# Interface edits in a minibinder against an SgcJ/EcaC family oxidoreductase

A loop tryptophan stands out at the binder's site on this SgcJ/EcaC family oxidoreductase from Actinomycetes. The site also includes a proline-containing loop, a strand bearing nonpolar side chains and a partly acidic helix. All structures and binding outcomes described here are computed, not measured.

Target sequence: MTALHASTPESVLSLLGTALAEGRPDDAASLYEPDAVFFYAPGTAPKTGRDEIRSALADLVAIHPTMHNDVLRTVVVGDIATVVNAWRIDGTRPDGRPIAMSAVSTDVLRRRADDSWAILIDDPWGVSR

Starting design: MEGLEKLADYFPENAYLLAYFFVNAIETAKSRAEKQRAYRELRSLLAYIVKEIGESGEPGAAENQAMALKYSLQLLAEAKKVAN

Here is the predicted structure of the unmutated complex.
């Protein structure tokens, strides 16, 4: 299996959106580091590690999402990057009703040995207020 | 669940959708342990959002918080029966 290769920190978000839209939760999860932390719901314990993160991403796949990203800021220092992204997801509930969800995230990304980037800390709600 | 339908009037849409995901996880999980984990996550989310509503500073925040709390407690009671 060929892993996804994100050549920039921002492109991780684009690849993630594509994987979710195409119903590929394993590919989406591959964009996270094995030790990644994902704060997918406010007030709850974060998801840690790829298995938990994959399960949360599968919930998103189930609404047939279209992800739109508007990267507001990227800072790279060596093998660490931070990205602030205004995201939105449009999708469909099982009953056919539309869903829209949006916020401004903060992400910490790490450069891998193959020069690809992956998510180390994912906080979709990190700039909400 | 009736509590979830009522929360649509008081929760921001993001919060409502996340509550919806946790309720679905409770209803569809195959093991009691998974149901109970999803229940605890739902409880933590609802507590956080109800607190946020009360701290917003918006006109009517206290009344909205009271209603959000009422229906959050109803939802938790309904969900607990399914998770047990």
């Amino acid at each position: 299996m060929t892993a996804l290769h994100a050549s920039t920190p921002e492109s991780v978000l684009s690849l993630l959106g594509t994987a979710l839209a195409e119903g590929r939760p394993d590919d989406a999860a591959s964009l996270y580091e094995p030790d990644a932390v994902f704060f997918y719901a406010p007030g709850t314990a974060p998801k840690t590690g790829r298995d938990e993160i994959r399960s949360a991403l599968a919930d998103l796949v189930a609404i047939h999402p279209t992800m739109h990203n508007d990267v507001l800021r990227t800072v790279v220092v060596g093998d660490i990057a931070t990205v602030v992204n205004a995201w939105r997801i449009d999708g469909t509930r099982p009953d056919g009703r539309p869903i829209a969800m949006s916020a401004v995230s903060t992400d910490v990304l790490r450069r891998r040995a193959d020069d690809s980037w992956a998510i180390l800390i994912d906080d979709p709600w990190g700039v909400s207020r | 669940m009736e509590g979830l339908e009522k929360l649509a009037d008081y929760f921001p849409e993001n919060a409502y959708l996340l509550a919806y995901f946790f309720v679905n996880a409770i209803e569809t999980a195959k093991s009691r342990a998974e149901k109970q984990r999803a229940y605890r996550e739902l409880r933590s989310l609802l507590a956080y959002i109800v607190k946020e509503i009360g701290e917003s500073g918006e006109p009517g925040a206290a009344e909205n918080q009271a209603m959000a709390l009422k229906y959050s407690l109803q939802l938790l009671a309904e969900a607990k029966k399914v998770a047990n």

The 84-residue binder meets the target mainly through helices 2 and 3. Each mutant is made from, and compared with, the reference, meaning the best design so far.

## S44Q

Binder Ser44, in helix 3, rests against target Thr44. With glutamine here, the mutant ranks better and becomes the reference. Gln44 touches the same threonine, so the contacts do not explain the gain.

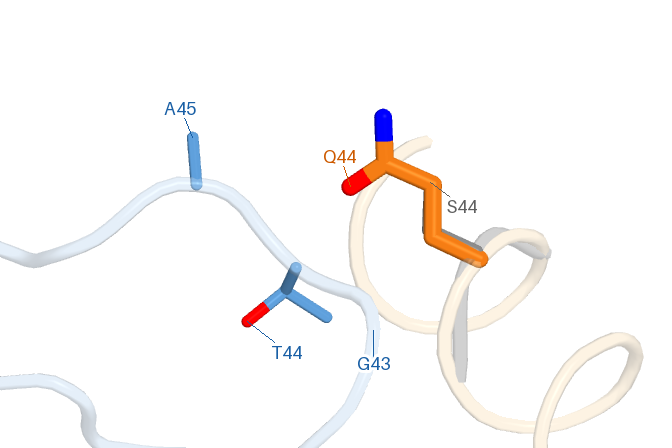
S44Q, with the old side chain in gray, the new one in orange and target Gly43, Thr44 and Ala45 in blue. In every panel, a dashed line is a polar contact in that particular model; the text counts only contacts that most of the models share.

## R37K

Binder Arg37, in helix 3, forms a salt bridge with target Glu52 and lies near the like charge of Lys47. Lysine is predicted to be neutral, and arginine stays. Lys37 remains near Lys47 but loses the bridge, suggesting that this pairing contributes little.

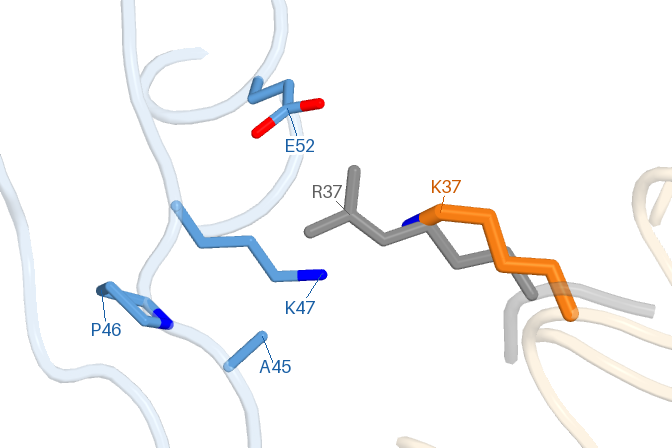
R37K beside target Lys47 and Glu52.

## N24F

Binder Asn24, in helix 2, has no consistent target partner. The phenylalanine mutant ranks far lower and is dropped. It cannot be placed reliably on the target, perhaps because a bulky ring crowds the edge of the interface.

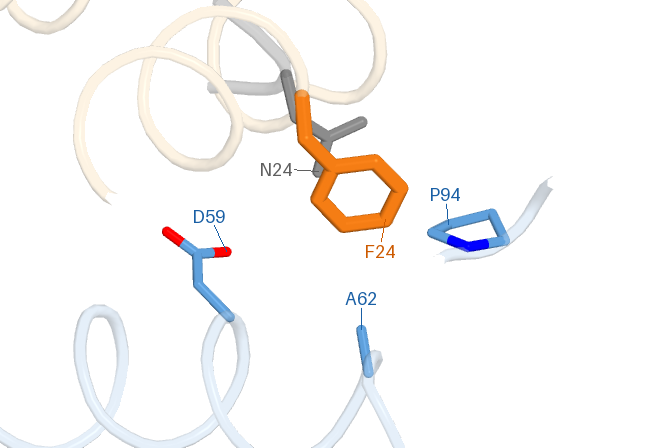
N24F with target Asp59, Ala62 and Pro94.

## L18Y

Binder Leu18, in helix 2, contacts target Ala41, Met101 and Trp125. Tyrosine ranks about the same, so leucine remains. The ring additionally reaches target Tyr40 and Pro42, but binder Asn14 loses its contact with Trp125 and its hydrogen bond to the Ser102 backbone. Gains and losses may cancel.

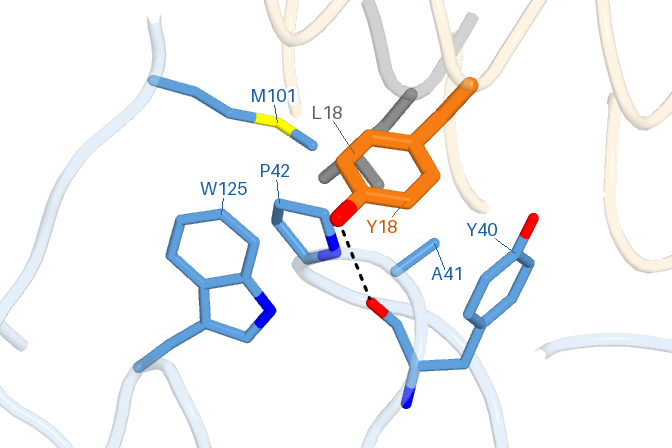
L18Y among target Tyr40, Ala41, Pro42, Met101 and Trp125.

## F21W

Binder Phe21, in helix 2, lies against Asp59, Leu60 and Ile63 of the target helix. The predicted effect of tryptophan is strongly negative, and the reference stands. No dependable binding mode emerges; the larger ring probably exceeds the available space.

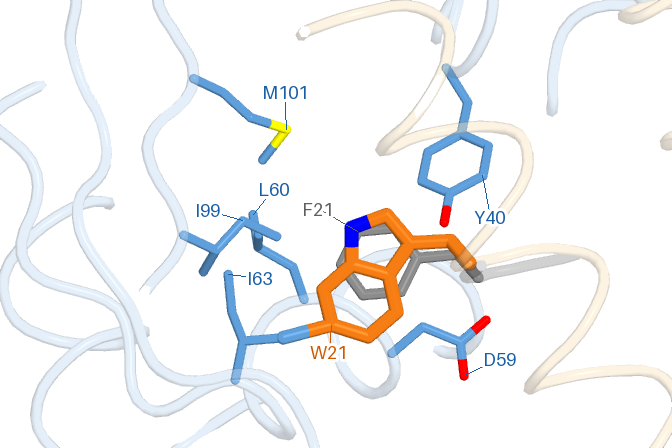
F21W with target Asp59, Leu60, Ile63 and Met101.

## F22V

Binder Phe22, also in helix 2, covers target Tyr40 and Ala41. Valine is predicted to impair binding severely and is not kept. The binder's placement becomes uncertain. A short, branched side chain probably cannot reach the loop as the ring does.

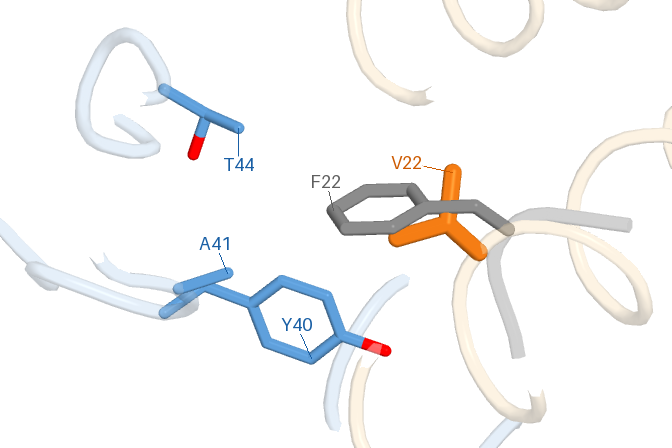
F22V near target Tyr40, Ala41 and Thr44.

## Y48W

Binder Tyr48, in helix 3, sits against target Pro42 and Gly43. The tryptophan mutant ranks worse, so tyrosine is retained. The modelled complex is too uncertain to interpret, though a larger ring may fit this turn poorly.

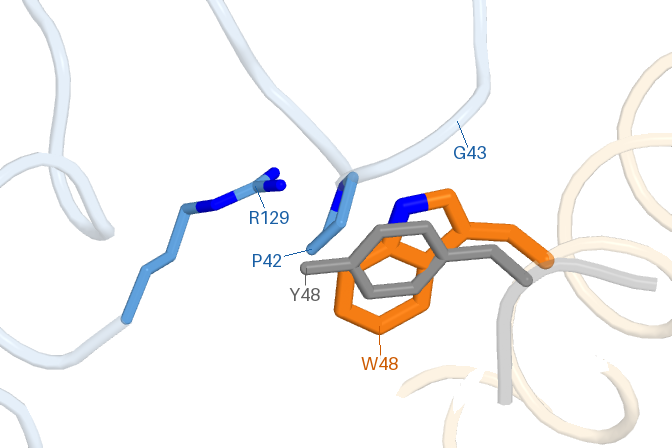
Y48W with target Pro42, Gly43 and Arg129.

## E41N

Binder Glu41, in helix 3, makes a salt bridge with target Lys47. Asparagine is predicted to be highly deleterious and is set aside. The mutant has no well-defined position on the target, plausibly because a shorter, uncharged side chain cannot sustain the charge pair.

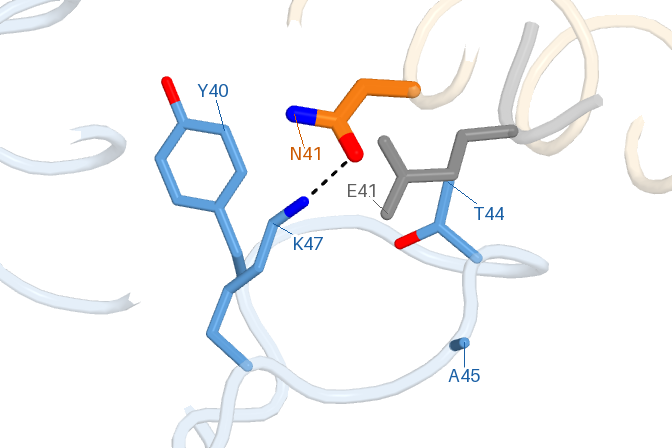
E41N alongside target Tyr40, Thr44, Ala45 and Lys47.

## L17T

Binder Leu17, in helix 2, touches Ile99 and Met101 on the target strand. Threonine is predicted to improve binding and is carried forward. Thr17 keeps both partners, adds target Ala100 and hydrogen-bonds to its backbone, while binder Phe21 gains contact with Met101. Threonine likely suits the strand by offering a hydroxyl to the backbone and a methyl to nonpolar side chains.

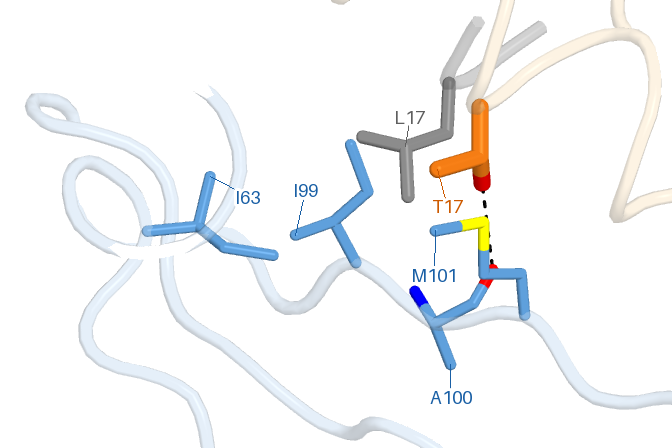
L17T beside target Ile99, Ala100 and Met101.

## A25K

Binder Ala25, in helix 2, makes no persistent contact with the target. Lysine has a positive predicted effect and joins the reference. Lys25 forms a salt bridge with target Asp59 and a hydrogen bond with Ser55, although binder Gln44 loses its packing against target Thr44. The long, positive side chain appears to engage polar groups beyond alanine's reach.

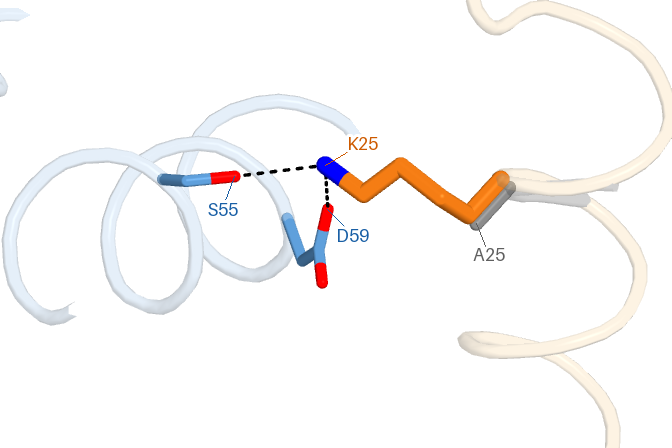
A25K with target Ser55 and Asp59.

## Y20F

Binder Tyr20, in helix 2, leans on target Arg93 and Ile99. Phenylalanine leaves the ranking essentially unchanged and is not adopted. Phe20 retains both contacts and adds target Pro94, so the hydroxyl seems dispensable.

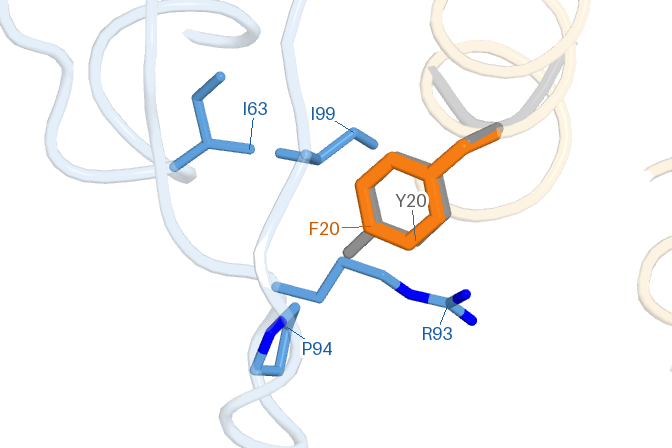
Y20F among target Ile63, Arg93, Pro94 and Ile99.

## K25I

Binder Lys25 engages target Ser55 and Asp59 through its amino group. With isoleucine, the mutant ranks far worse, and lysine stays. Ile25 touches Asp59 but makes neither polar interaction. Other contacts rearrange: binder Arg37 pairs with Asp59, and binder Glu5, in helix 1, loses its salt bridges to target Arg93 and Arg97. A bulky nonpolar group against a carboxylate may unsettle the whole pose.

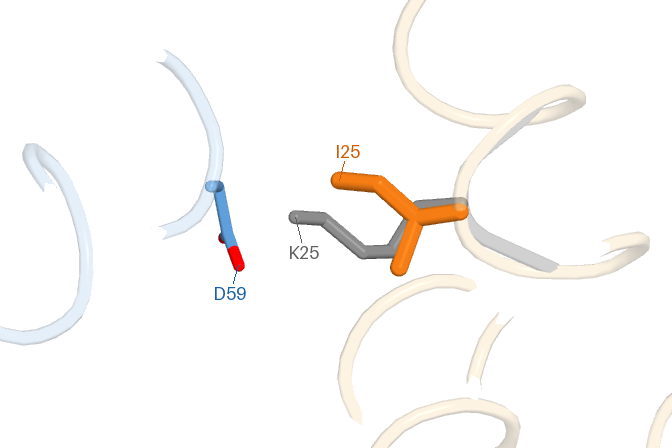
K25I at target Asp59, with the old binder superimposed on the new pose.

## L18I

Binder Leu18 now contacts target Ala41 and Trp125. Its isomer isoleucine is predicted to be strongly deleterious and is discarded. No reliable complex results. Since tyrosine is tolerated here, the likely problem is branching next to the backbone, which changes how a side chain projects from a helix.

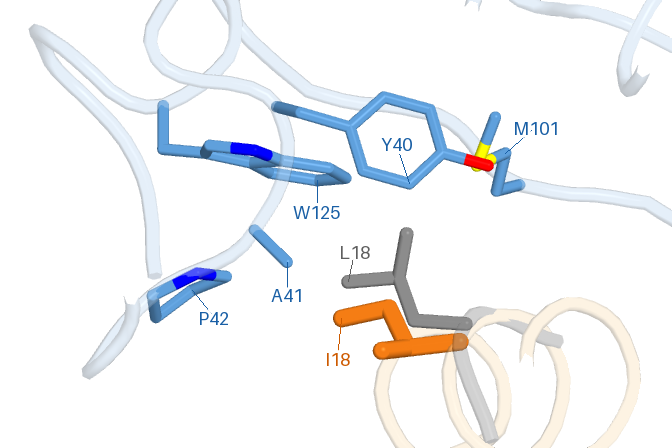
L18I overlaid on the reference pose, with target Tyr40, Ala41, Pro42, Met101 and Trp125.

## Q44S

In the current reference, binder Gln44 only grazes target Gly43, Thr44 and Ala45. The return to serine is predicted to be neutral, and glutamine remains. Ser44 just brushes Gly43 and Thr44. Glutamine's earlier advantage may depend on the rest of the interface, which has since changed.

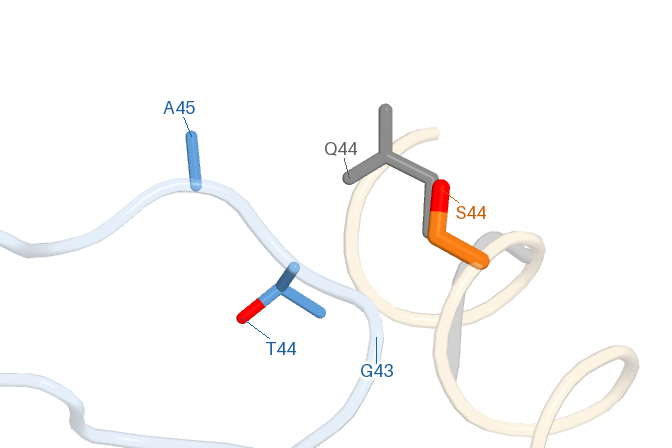
Q44S next to target Gly43, Thr44 and Ala45.

## Y16F

Binder Tyr16, in helix 2, hydrogen-bonds to target Arg93. The phenylalanine mutant ranks about level with the reference, which is kept. Phe16 lies against Arg93, and this packing may offset the lost bond.

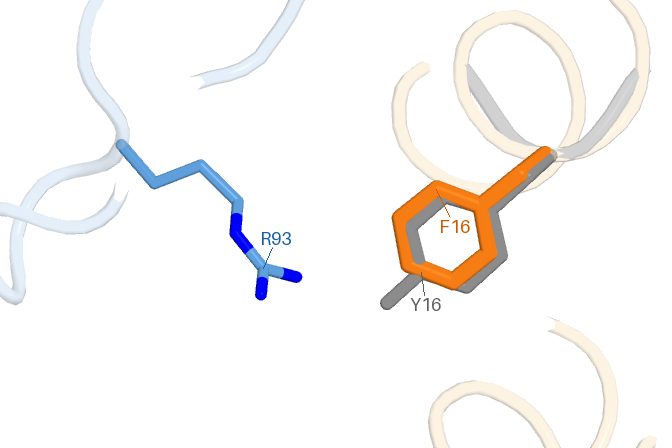
Y16F beside target Arg93.

## E41W

Binder Glu41 still pairs with target Lys47. Tryptophan has a large negative predicted effect and is not retained. Trp41 spreads over target Thr44, Ala45, Pro46 and Lys47, but the charge pair is gone, as is the bridge from binder Arg37 to target Glu52. Together with E41N, this suggests that negative charge matters more here than contact area.

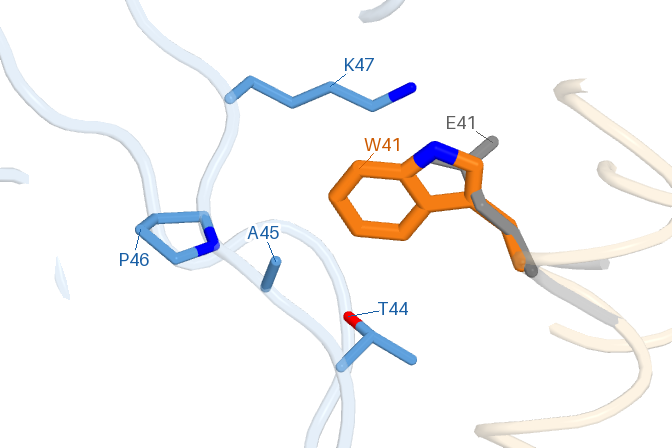
E41W with target Thr44, Ala45, Pro46 and Lys47.

## F21L

Binder Phe21 now touches target Asp59, Leu60, Ile63 and Met101. The leucine mutant ranks higher and becomes the reference. Leu21 keeps only Ile63, which binder Tyr20 now also reaches, and binder Leu18 trades target Ala41 for Pro42 and Met101. A smaller side chain may let helix 2 settle more comfortably, consistent with the poor showing of tryptophan here.

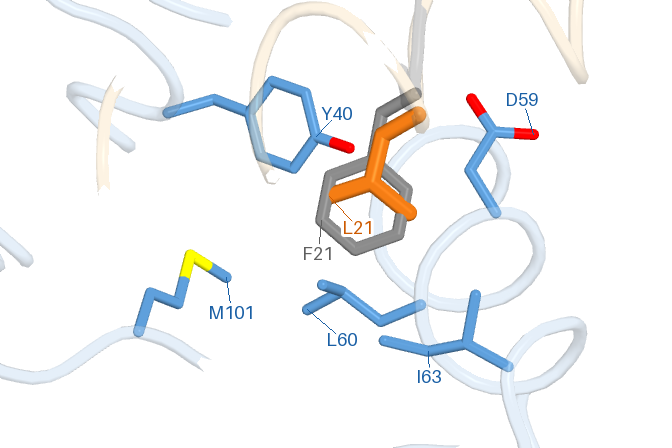
F21L with target Asp59, Leu60, Ile63 and Met101.

## L17T/F21L/A25K/S44Q

The best design overall carries these four edits. It ranks far better than the start, and its interface is predicted with confidence.

Final sequence: MEGLEKLADYFPENAYTLAYLFVNKIETAKSRAEKQRAYRELRQLLAYIVKEIGESGEPGAAENQAMALKYSLQLLAEAKKVAN

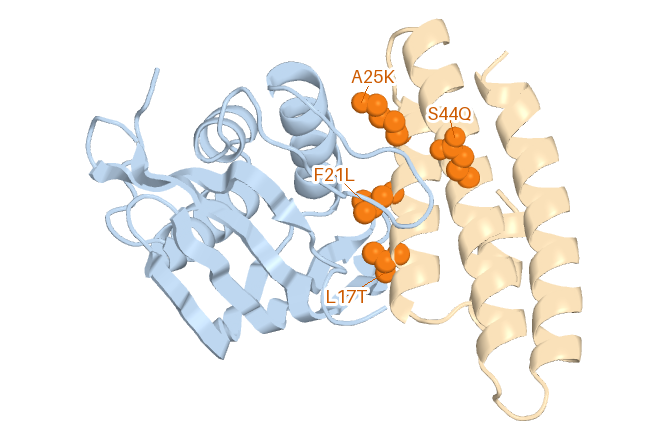
The whole complex, with the target in pale blue, the binder in pale orange and the L17T/F21L/A25K/S44Q side chains as orange spheres.

## What the predictions favor

Binder helix 2 carries most of the modelled interface. The predictions favor threonine at position 17, bonded to the target's Ala100 backbone, and lysine at 25, facing target Ser55 and Asp59. Between them, they favor nonpolar side chains of particular shapes: leucine at 18 against target Met101 and Trp125 (tyrosine is tolerated), leucine at 21 against Ile63, and phenylalanine at 22 over Tyr40 and Ala41. Binder Glu5, Glu13 and Asn14 also contact the target, but no mutant tests them.

On helix 3, the predictions favor glutamate at 41, opposite target Lys47, and tyrosine at 48, against Pro42 and Gly43. Other binder positions are more forgiving: tyrosine or phenylalanine serves at 16 and 20, arginine or lysine at 37, and glutamine's advantage at 44 depends on context.

The edits to avoid are those that add a large ring at 24, enlarge the ring at 21 or 48, introduce branching next to the backbone at 18 or 22, or remove the charge at 25 or 41.